Engineer: The target is an SH2 domain of the human tyrosine kinase ZAP-70: FFYGSISRAEAEEHLKLAGMADGLFLLRQCLRSLGGYVLSLVHDVRFHHFPIERQLNGTYAIAGGKAHCGPAELCEFYSRDPDGLPCNLRKPC

The starting antibody Fv is: VH: QVQLVQSGAEVKKPGASVKVSCKAFGYIFTEGKLHWVRQAPGQGLEWVGWINPKFGVTNYAQKFQGRVTMTRDTSISTAYMELSRLRSDDTAVYYCARLIRTPKEEMIWGQGTMVTVSS VL: DIQMTQSPSSVSASVGDRVTIACRASESIRNYLNWYQQRPGKAPQLLIYAASNLASGVPSRFSGSGSGTDFTLTINSLQPEDFATYYCQQDYSPPWTFGGGTKLEIK

Co-folded model of the target and the binder:
């Protein structure tokens, strides 16, 4: 589900082609921030993009969310608990 | 300064309902979930549920399913927890709480709302 | 639901002592384990998050360890202000569940 250094528009094209189901998601590198990521998620036939910031202590978090050891562990957590997301992560793009 | 301020203490009869408010200050109310936790006198902590203020999504502990409703009003940065069909074992302090994250995590708790259910 | 079992339920110790408190989860919660301190009449305060990380403002005499199912909170030089009840809590999967608490009494 990691798509590397794709833009927001490219991420949305991938999600469109994959069917736009609730909980469809991908992970991509943040083009504006070194070491950061973006979680792109479909809910209610809409795109949601959540920046994942890398903290000074090496952990990763979405605004208002818990810190995680890495972006993969963050995605695994959000498959069990939506936290600040509109729904759980359900299907990797 | 991040702060959660709750409504005042309530005394209720069995069978009634109570609605506790939790007003947020000093952060973006729609970022992150708000939890409700209760503690009966002399007892441990019990999670009631959470609400995501941005989307209105809720998750309730099964024990409270069907009796609890969590809502919010984003225009005044306030969350609500309503508990219906009260019984004496619902007597507890009810807290709202939320995570804030700097380099380190911190949990901000409201001051608590005592709800007493007595005949 | 994930059950959290704390032991002991209470402990008495002297200022300067080293105290350990155990917490066991009914299934693996990896490192998604928090410790709270609750002083009498106050709301709980986050002490340790993600098993071993000190929360904001927490003195270095507190430490946490463990992963999977077995976790430990350690206080290395007990101070009078550490008189409180301590709770572990998992946030691996909803619902949040708490341990039964450990009351620390200082002689």

Where do they meet?

Analyst: Mostly at the target's loops Ile62–His68 and Asp81–Pro86. VH Lys33 forms salt bridges with target Asp81 and Asp83, VL Asp91 with Lys66, and VL Arg30 with Glu76 on a helix. VH Phe55 lies against target His48, Leu85 and Pro86.

Antibody residues carry VH or VL, and the rest are the target's. Numbering runs sequentially along each chain. All structures and binding outcomes here are predictions, with no measured affinities behind them. Each mutant is built on and compared with the reference, the best design so far.

Engineer: What does VH Glu31→Met / VL Tyr32→Phe / VL Pro94→Gly do?

Analyst: It scores far below the starting reference. VL Tyr32 loses the hydroxyl that hydrogen-bonds to target His68, and glycine may loosen the loop beside Asp81. The mutant cannot be placed reliably on the target, so the cause stays uncertain.

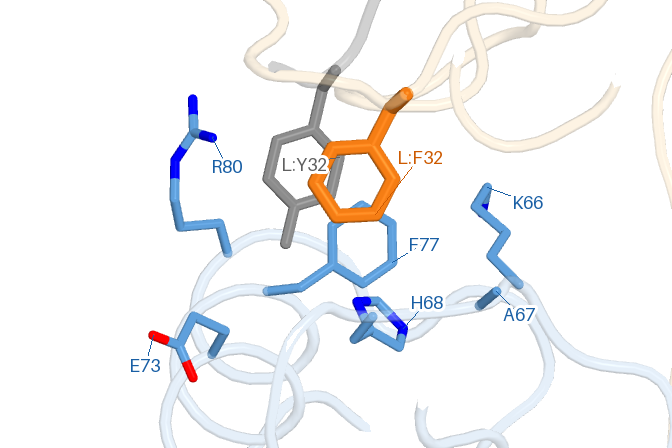
VL Tyr32→Phe near target His68 and Phe77, with the old side chain gray, the new one orange and target residues blue. Here and below, any dashes link polar atoms that lie close in one sampled model; a bond that most other predictions lack is treated as absent in the text.

Engineer: And VL Pro94→Leu?

Analyst: It is predicted to be neutral. Leucine rests against target Asp81 as proline does, suggesting that the ring itself is dispensable. The reference keeps proline.

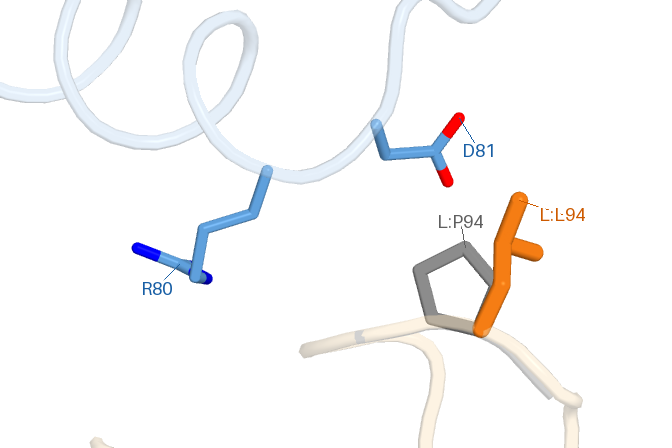
VL Pro94→Leu beside target Arg80 and Asp81.

Engineer: How about VH Arg101→Tyr?

Analyst: Computed binding holds level, so the reference stands. Arginine hydrogen-bonds to the target's Gly65 backbone, whereas tyrosine lies along Gly64–Lys66 in a shifted pose. VH Glu105 gains a salt bridge to Lys66 while VH Leu99 loses touch with that loop, so gains and losses may cancel.

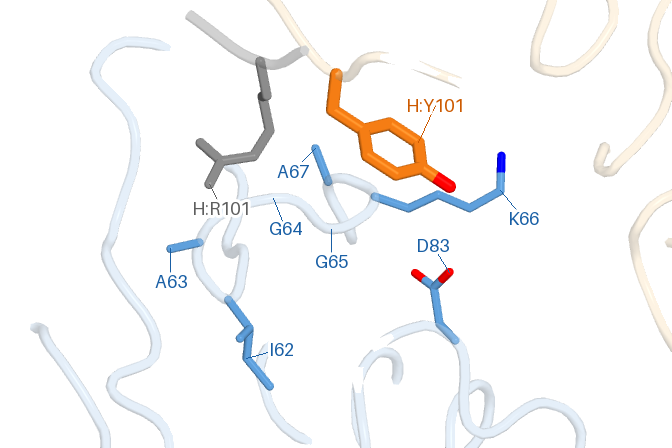
VH Arg101→Tyr beside target Gly64, Gly65 and Lys66.

Engineer: What happens with VL Tyr92→Gln?

Analyst: It scores about the same and is not kept. Glutamine adds a hydrogen bond to target Arg80, but both residues already hold Arg80 through their backbone, which may matter more than the side chain.

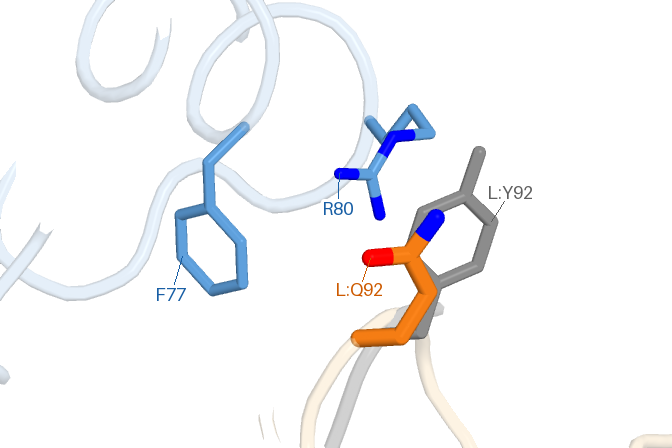
VL Tyr92→Gln near target Phe77 and Arg80.

Engineer: And VH Gly32→Tyr?

Analyst: It is predicted to diminish binding sharply. Glycine only grazes target Gly64, and with tyrosine no dependable pose emerges. There is probably no room for a ring, or the antibody loop needs glycine's backbone freedom.

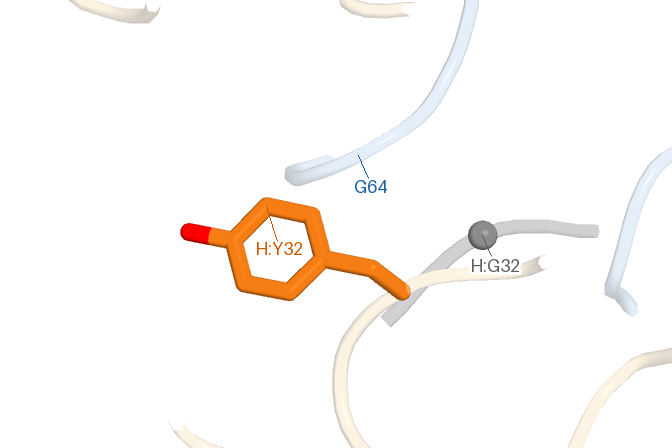
VH Gly32→Tyr next to target Gly64.

Engineer: What about VH Glu31→Leu / VH Thr102→Gly / VL Tyr92→Phe?

Analyst: The set is neutral by the score and is left behind. VH Leu31 settles against target Ala63 and Gly64, VH Gly102 brushes Gln55, and VL Phe92 preserves the Arg80 contacts. VH Phe55 loses His48, perhaps offsetting any gain.

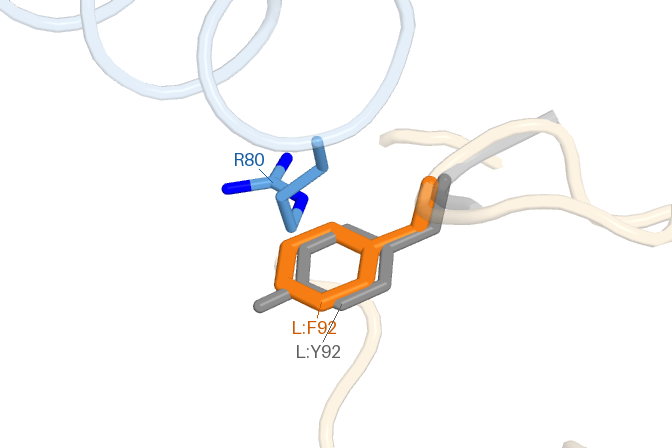
VL Tyr92→Phe beside target Arg80.

Engineer: How does VH Glu31→Gln / VH Lys33→Arg / VH Arg101→Tyr fare?

Analyst: Computed binding goes up greatly, and this becomes the reference. VH Arg33 keeps the salt bridges to target Asp81 and Asp83, VH Tyr101 now hydrogen-bonds to Asp83, and VH Glu105 pairs with Lys66. VH Gln31 makes no lasting contact. Arginine's broad charged group suits neighboring carboxylates and may help position Asp83 for the tyrosine. Tyrosine alone is neutral, so the gain needs at least one of its companions, but neither is isolated.

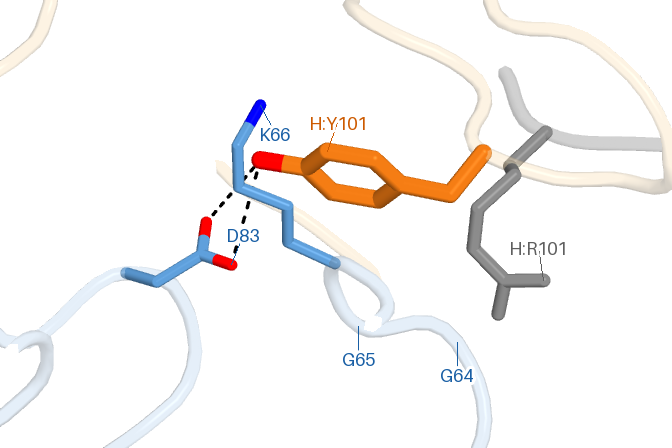
VH Arg101→Tyr near target Gly65, Lys66 and Asp83, with the old binder laid onto the new pose.

Engineer: What does VH Thr102→Arg do?

Analyst: It scores slightly above the reference and is carried forward. Threonine has no stable partner, while arginine hydrogen-bonds to the target's Gly65 backbone. Its length plausibly brings a donor within reach of this glycine-rich loop's exposed carbonyls.

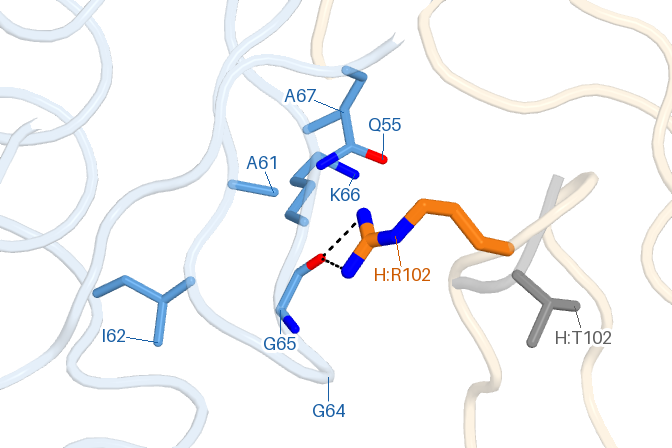
VH Thr102→Arg near target Ile62, Gly64 and Gly65.

Engineer: And VL Trp96→His?

Analyst: Computed binding hardly moves, so tryptophan stays. Histidine turns a marginal contact with target Asp81 into a hydrogen bond, but VL Asp91 loses its salt bridge to Lys66, possibly an even trade.

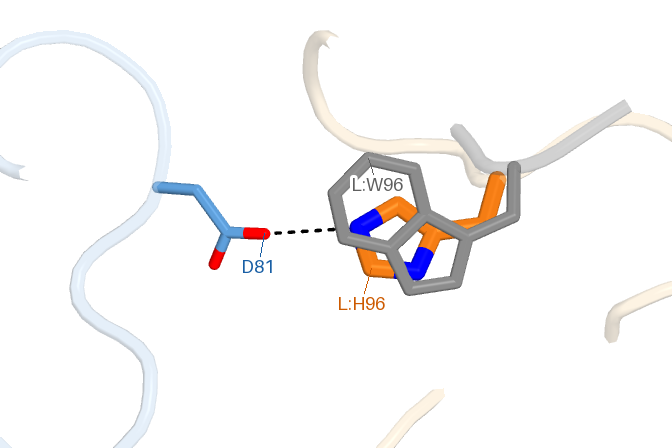
VL Trp96→His beside target Asp81.

Engineer: What about VH Val57→Lys / VH Tyr101→Pro / VH Glu105→Gln?

Analyst: It is far inferior by the score. Proline cannot supply tyrosine's hydrogen bond to target Asp83, and glutamine exchanges the Lys66 salt bridge for a bond to Ala67's backbone. The pose shifts, also parting VL Asp91 from its ionic pairing with Lys66. VH Lys57 reaches the Pro86 backbone, apparently too little compensation.

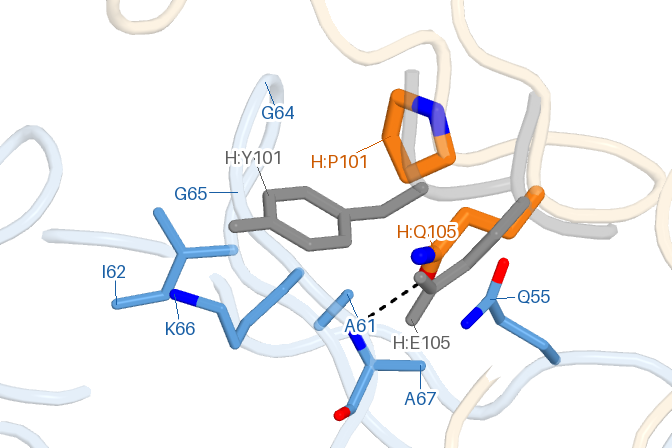
VH Tyr101→Pro / VH Glu105→Gln near target Gly64, Lys66 and Ala67, with the old binder laid onto the new pose.

Engineer: And VH Arg33→Lys / VH Phe55→Ile / VL Pro94→Tyr?

Analyst: It is predicted to be strongly deleterious. The changes affect the partners of target Asp81 and Asp83 and the ring covering His48, Leu85 and Pro86. Without a trustworthy model of the complex, the blame cannot be divided.

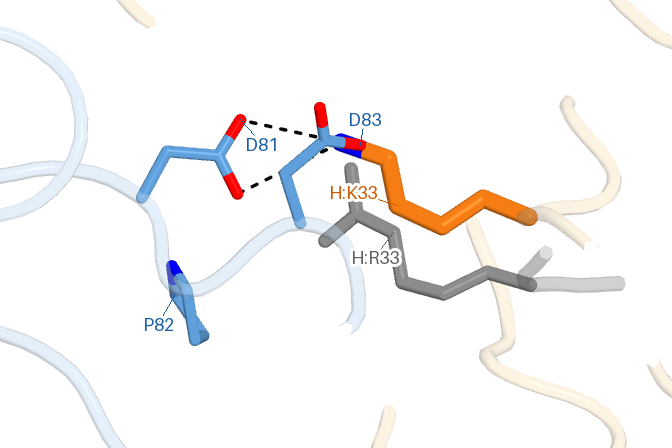
VH Arg33→Lys near target Asp81, Pro82 and Asp83.

Engineer: How does VH Gly56→Asn fare?

Analyst: It is predicted to boost binding slightly and joins the reference. Neither residue touches the target consistently, so the contacts do not explain the gain.

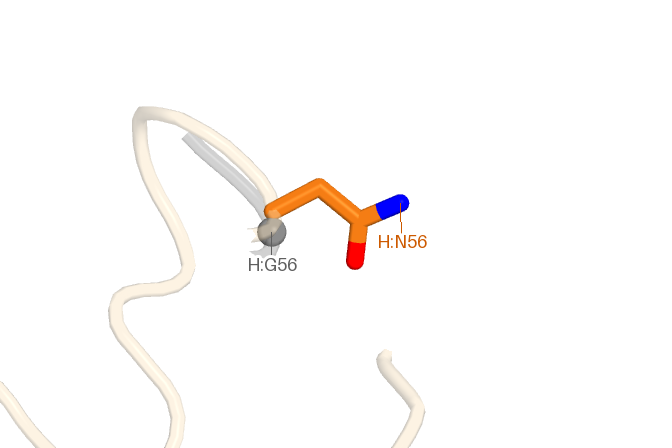
VH Gly56→Asn, with no target residue close enough to be drawn.

Engineer: What happens with VH Phe55→Ile / VH Tyr101→Trp / VH Glu105→Asp?

Analyst: Computed binding goes down steeply, and no reliable pose remains. Although each change stays within a chemical family, isoleucine lacks the flat face that covers target Leu85 and Pro86, tryptophan lacks the hydroxyl for Asp83, and aspartate may fall short of Lys66. VH Phe55→Ile also appears in the previous mutant, making it a suspect without proving the case.

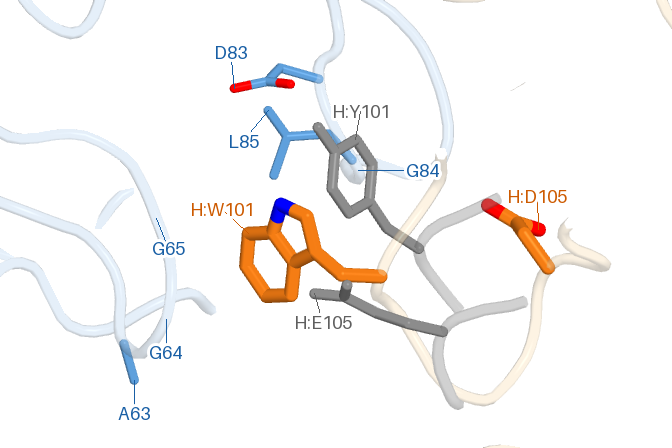
VH Tyr101→Trp / VH Glu105→Asp near target Gly64, Gly65 and Asp83, with the old binder laid onto the new pose.

Engineer: And VH Arg33→His?

Analyst: It scores below the reference. Histidine touches target Pro82 and Asp83 and bonds to the Gly84 backbone, but the salt bridges to Asp81 and Asp83 disappear, as does VL Asp91's to Lys66. A shorter, mostly uncharged side chain seems a poorer match for this acidic loop.

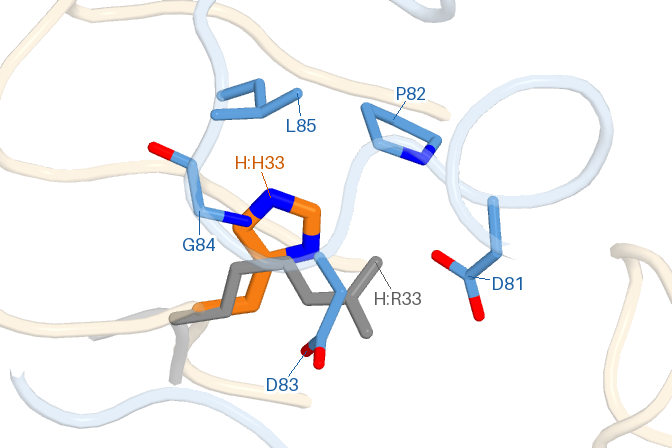
VH Arg33→His beside target Asp81, Pro82, Asp83 and Gly84.

Engineer: What does VH Glu105→Trp do?

Analyst: It is predicted to diminish binding greatly. Tryptophan leans on target Lys66 but cannot pair with its charge. Across the site, VH Arg33 and VH Tyr101 lose hydrogen bonds to Asp83, and VH Asn52 loses its bond to Leu85. Both lost charge and added bulk may contribute.

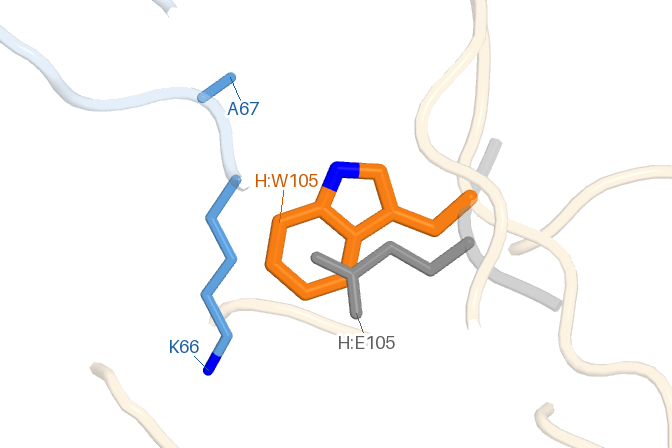
VH Glu105→Trp beside target Lys66 and Ala67.

Engineer: How about VH Trp50→Val?

Analyst: It scores level with the reference, which keeps tryptophan. Valine gives up the contact with target Pro82, suggesting that it contributes little, though a regained hydrogen bond from VL Tyr32 to His68 could mask a cost.

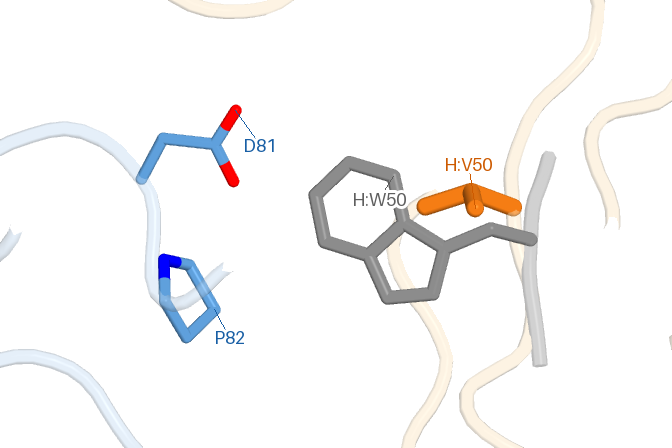
VH Trp50→Val near target Asp81 and Pro82.

Engineer: And VH Arg33→Phe / VH Glu105→Gln / VL Tyr32→Asp?

Analyst: This mutant scores far below the reference and has no credible pose. It removes charged partners for target Asp81, Asp83 and Lys66, and puts an acid where VL Tyr32 touches Phe77 and bonds to Glu73. Lost attraction and new repulsion are both plausible, but cannot be separated.

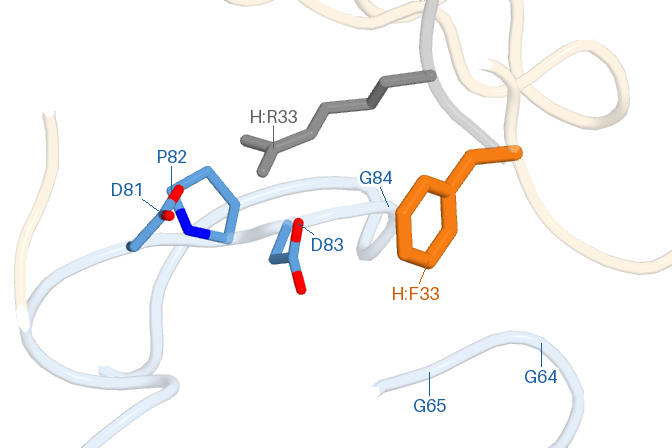
VH Arg33→Phe near target Asp81 and Asp83.

Engineer: Which design comes out best overall?

Analyst: The one carrying VH Glu31→Gln / VH Lys33→Arg / VH Gly56→Asn / VH Arg101→Tyr / VH Thr102→Arg, with VL unchanged. It scores far above the start, and its interface is predicted with confidence.

Its sequence is: VH: QVQLVQSGAEVKKPGASVKVSCKAFGYIFTQGRLHWVRQAPGQGLEWVGWINPKFNVTNYAQKFQGRVTMTRDTSISTAYMELSRLRSDDTAVYYCARLIYRPKEEMIWGQGTMVTVSS VL: DIQMTQSPSSVSASVGDRVTIACRASESIRNYLNWYQQRPGKAPQLLIYAASNLASGVPSRFSGSGSGTDFTLTINSLQPEDFATYYCQQDYSPPWTFGGGTKLEIK

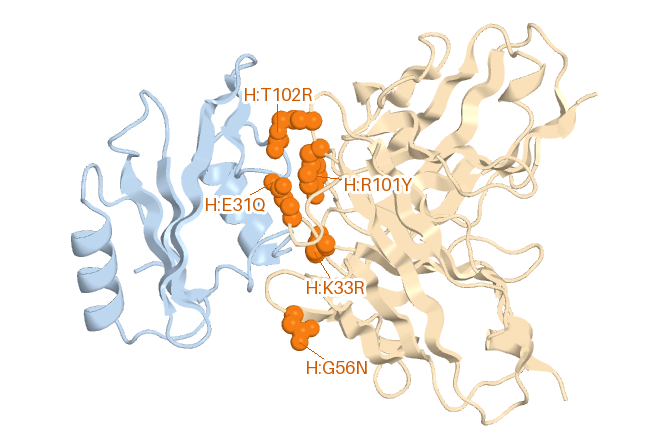
The whole final complex, with the target pale blue, the binder pale orange and side chains that differ from the start as orange spheres.

Engineer: So what does this target want from a binder?

Analyst: The predictions favor matching the charges on both target loops: a long cation at VH 33 for Asp81 and Asp83, and acids at VH 105 and VL 91 for Lys66. In that setting, VH Tyr101 spans the loops, with its ring along Gly64–Lys66 and its hydroxyl at Asp83. VH Arg102 and VH Asn52 supply hydrogen bonds to the target's backbone. The aromatic VH Phe55 and VL Tyr32 look worth keeping, although neither is changed alone.

The predictions tolerate some variation at VH 50 and VL 92, 94 and 96, where an added hydrogen bond need not bring a gain. They disfavor a bulky ring at VH Gly32, and giving up the charge at VH 33 or VH 105 for an aromatic contact.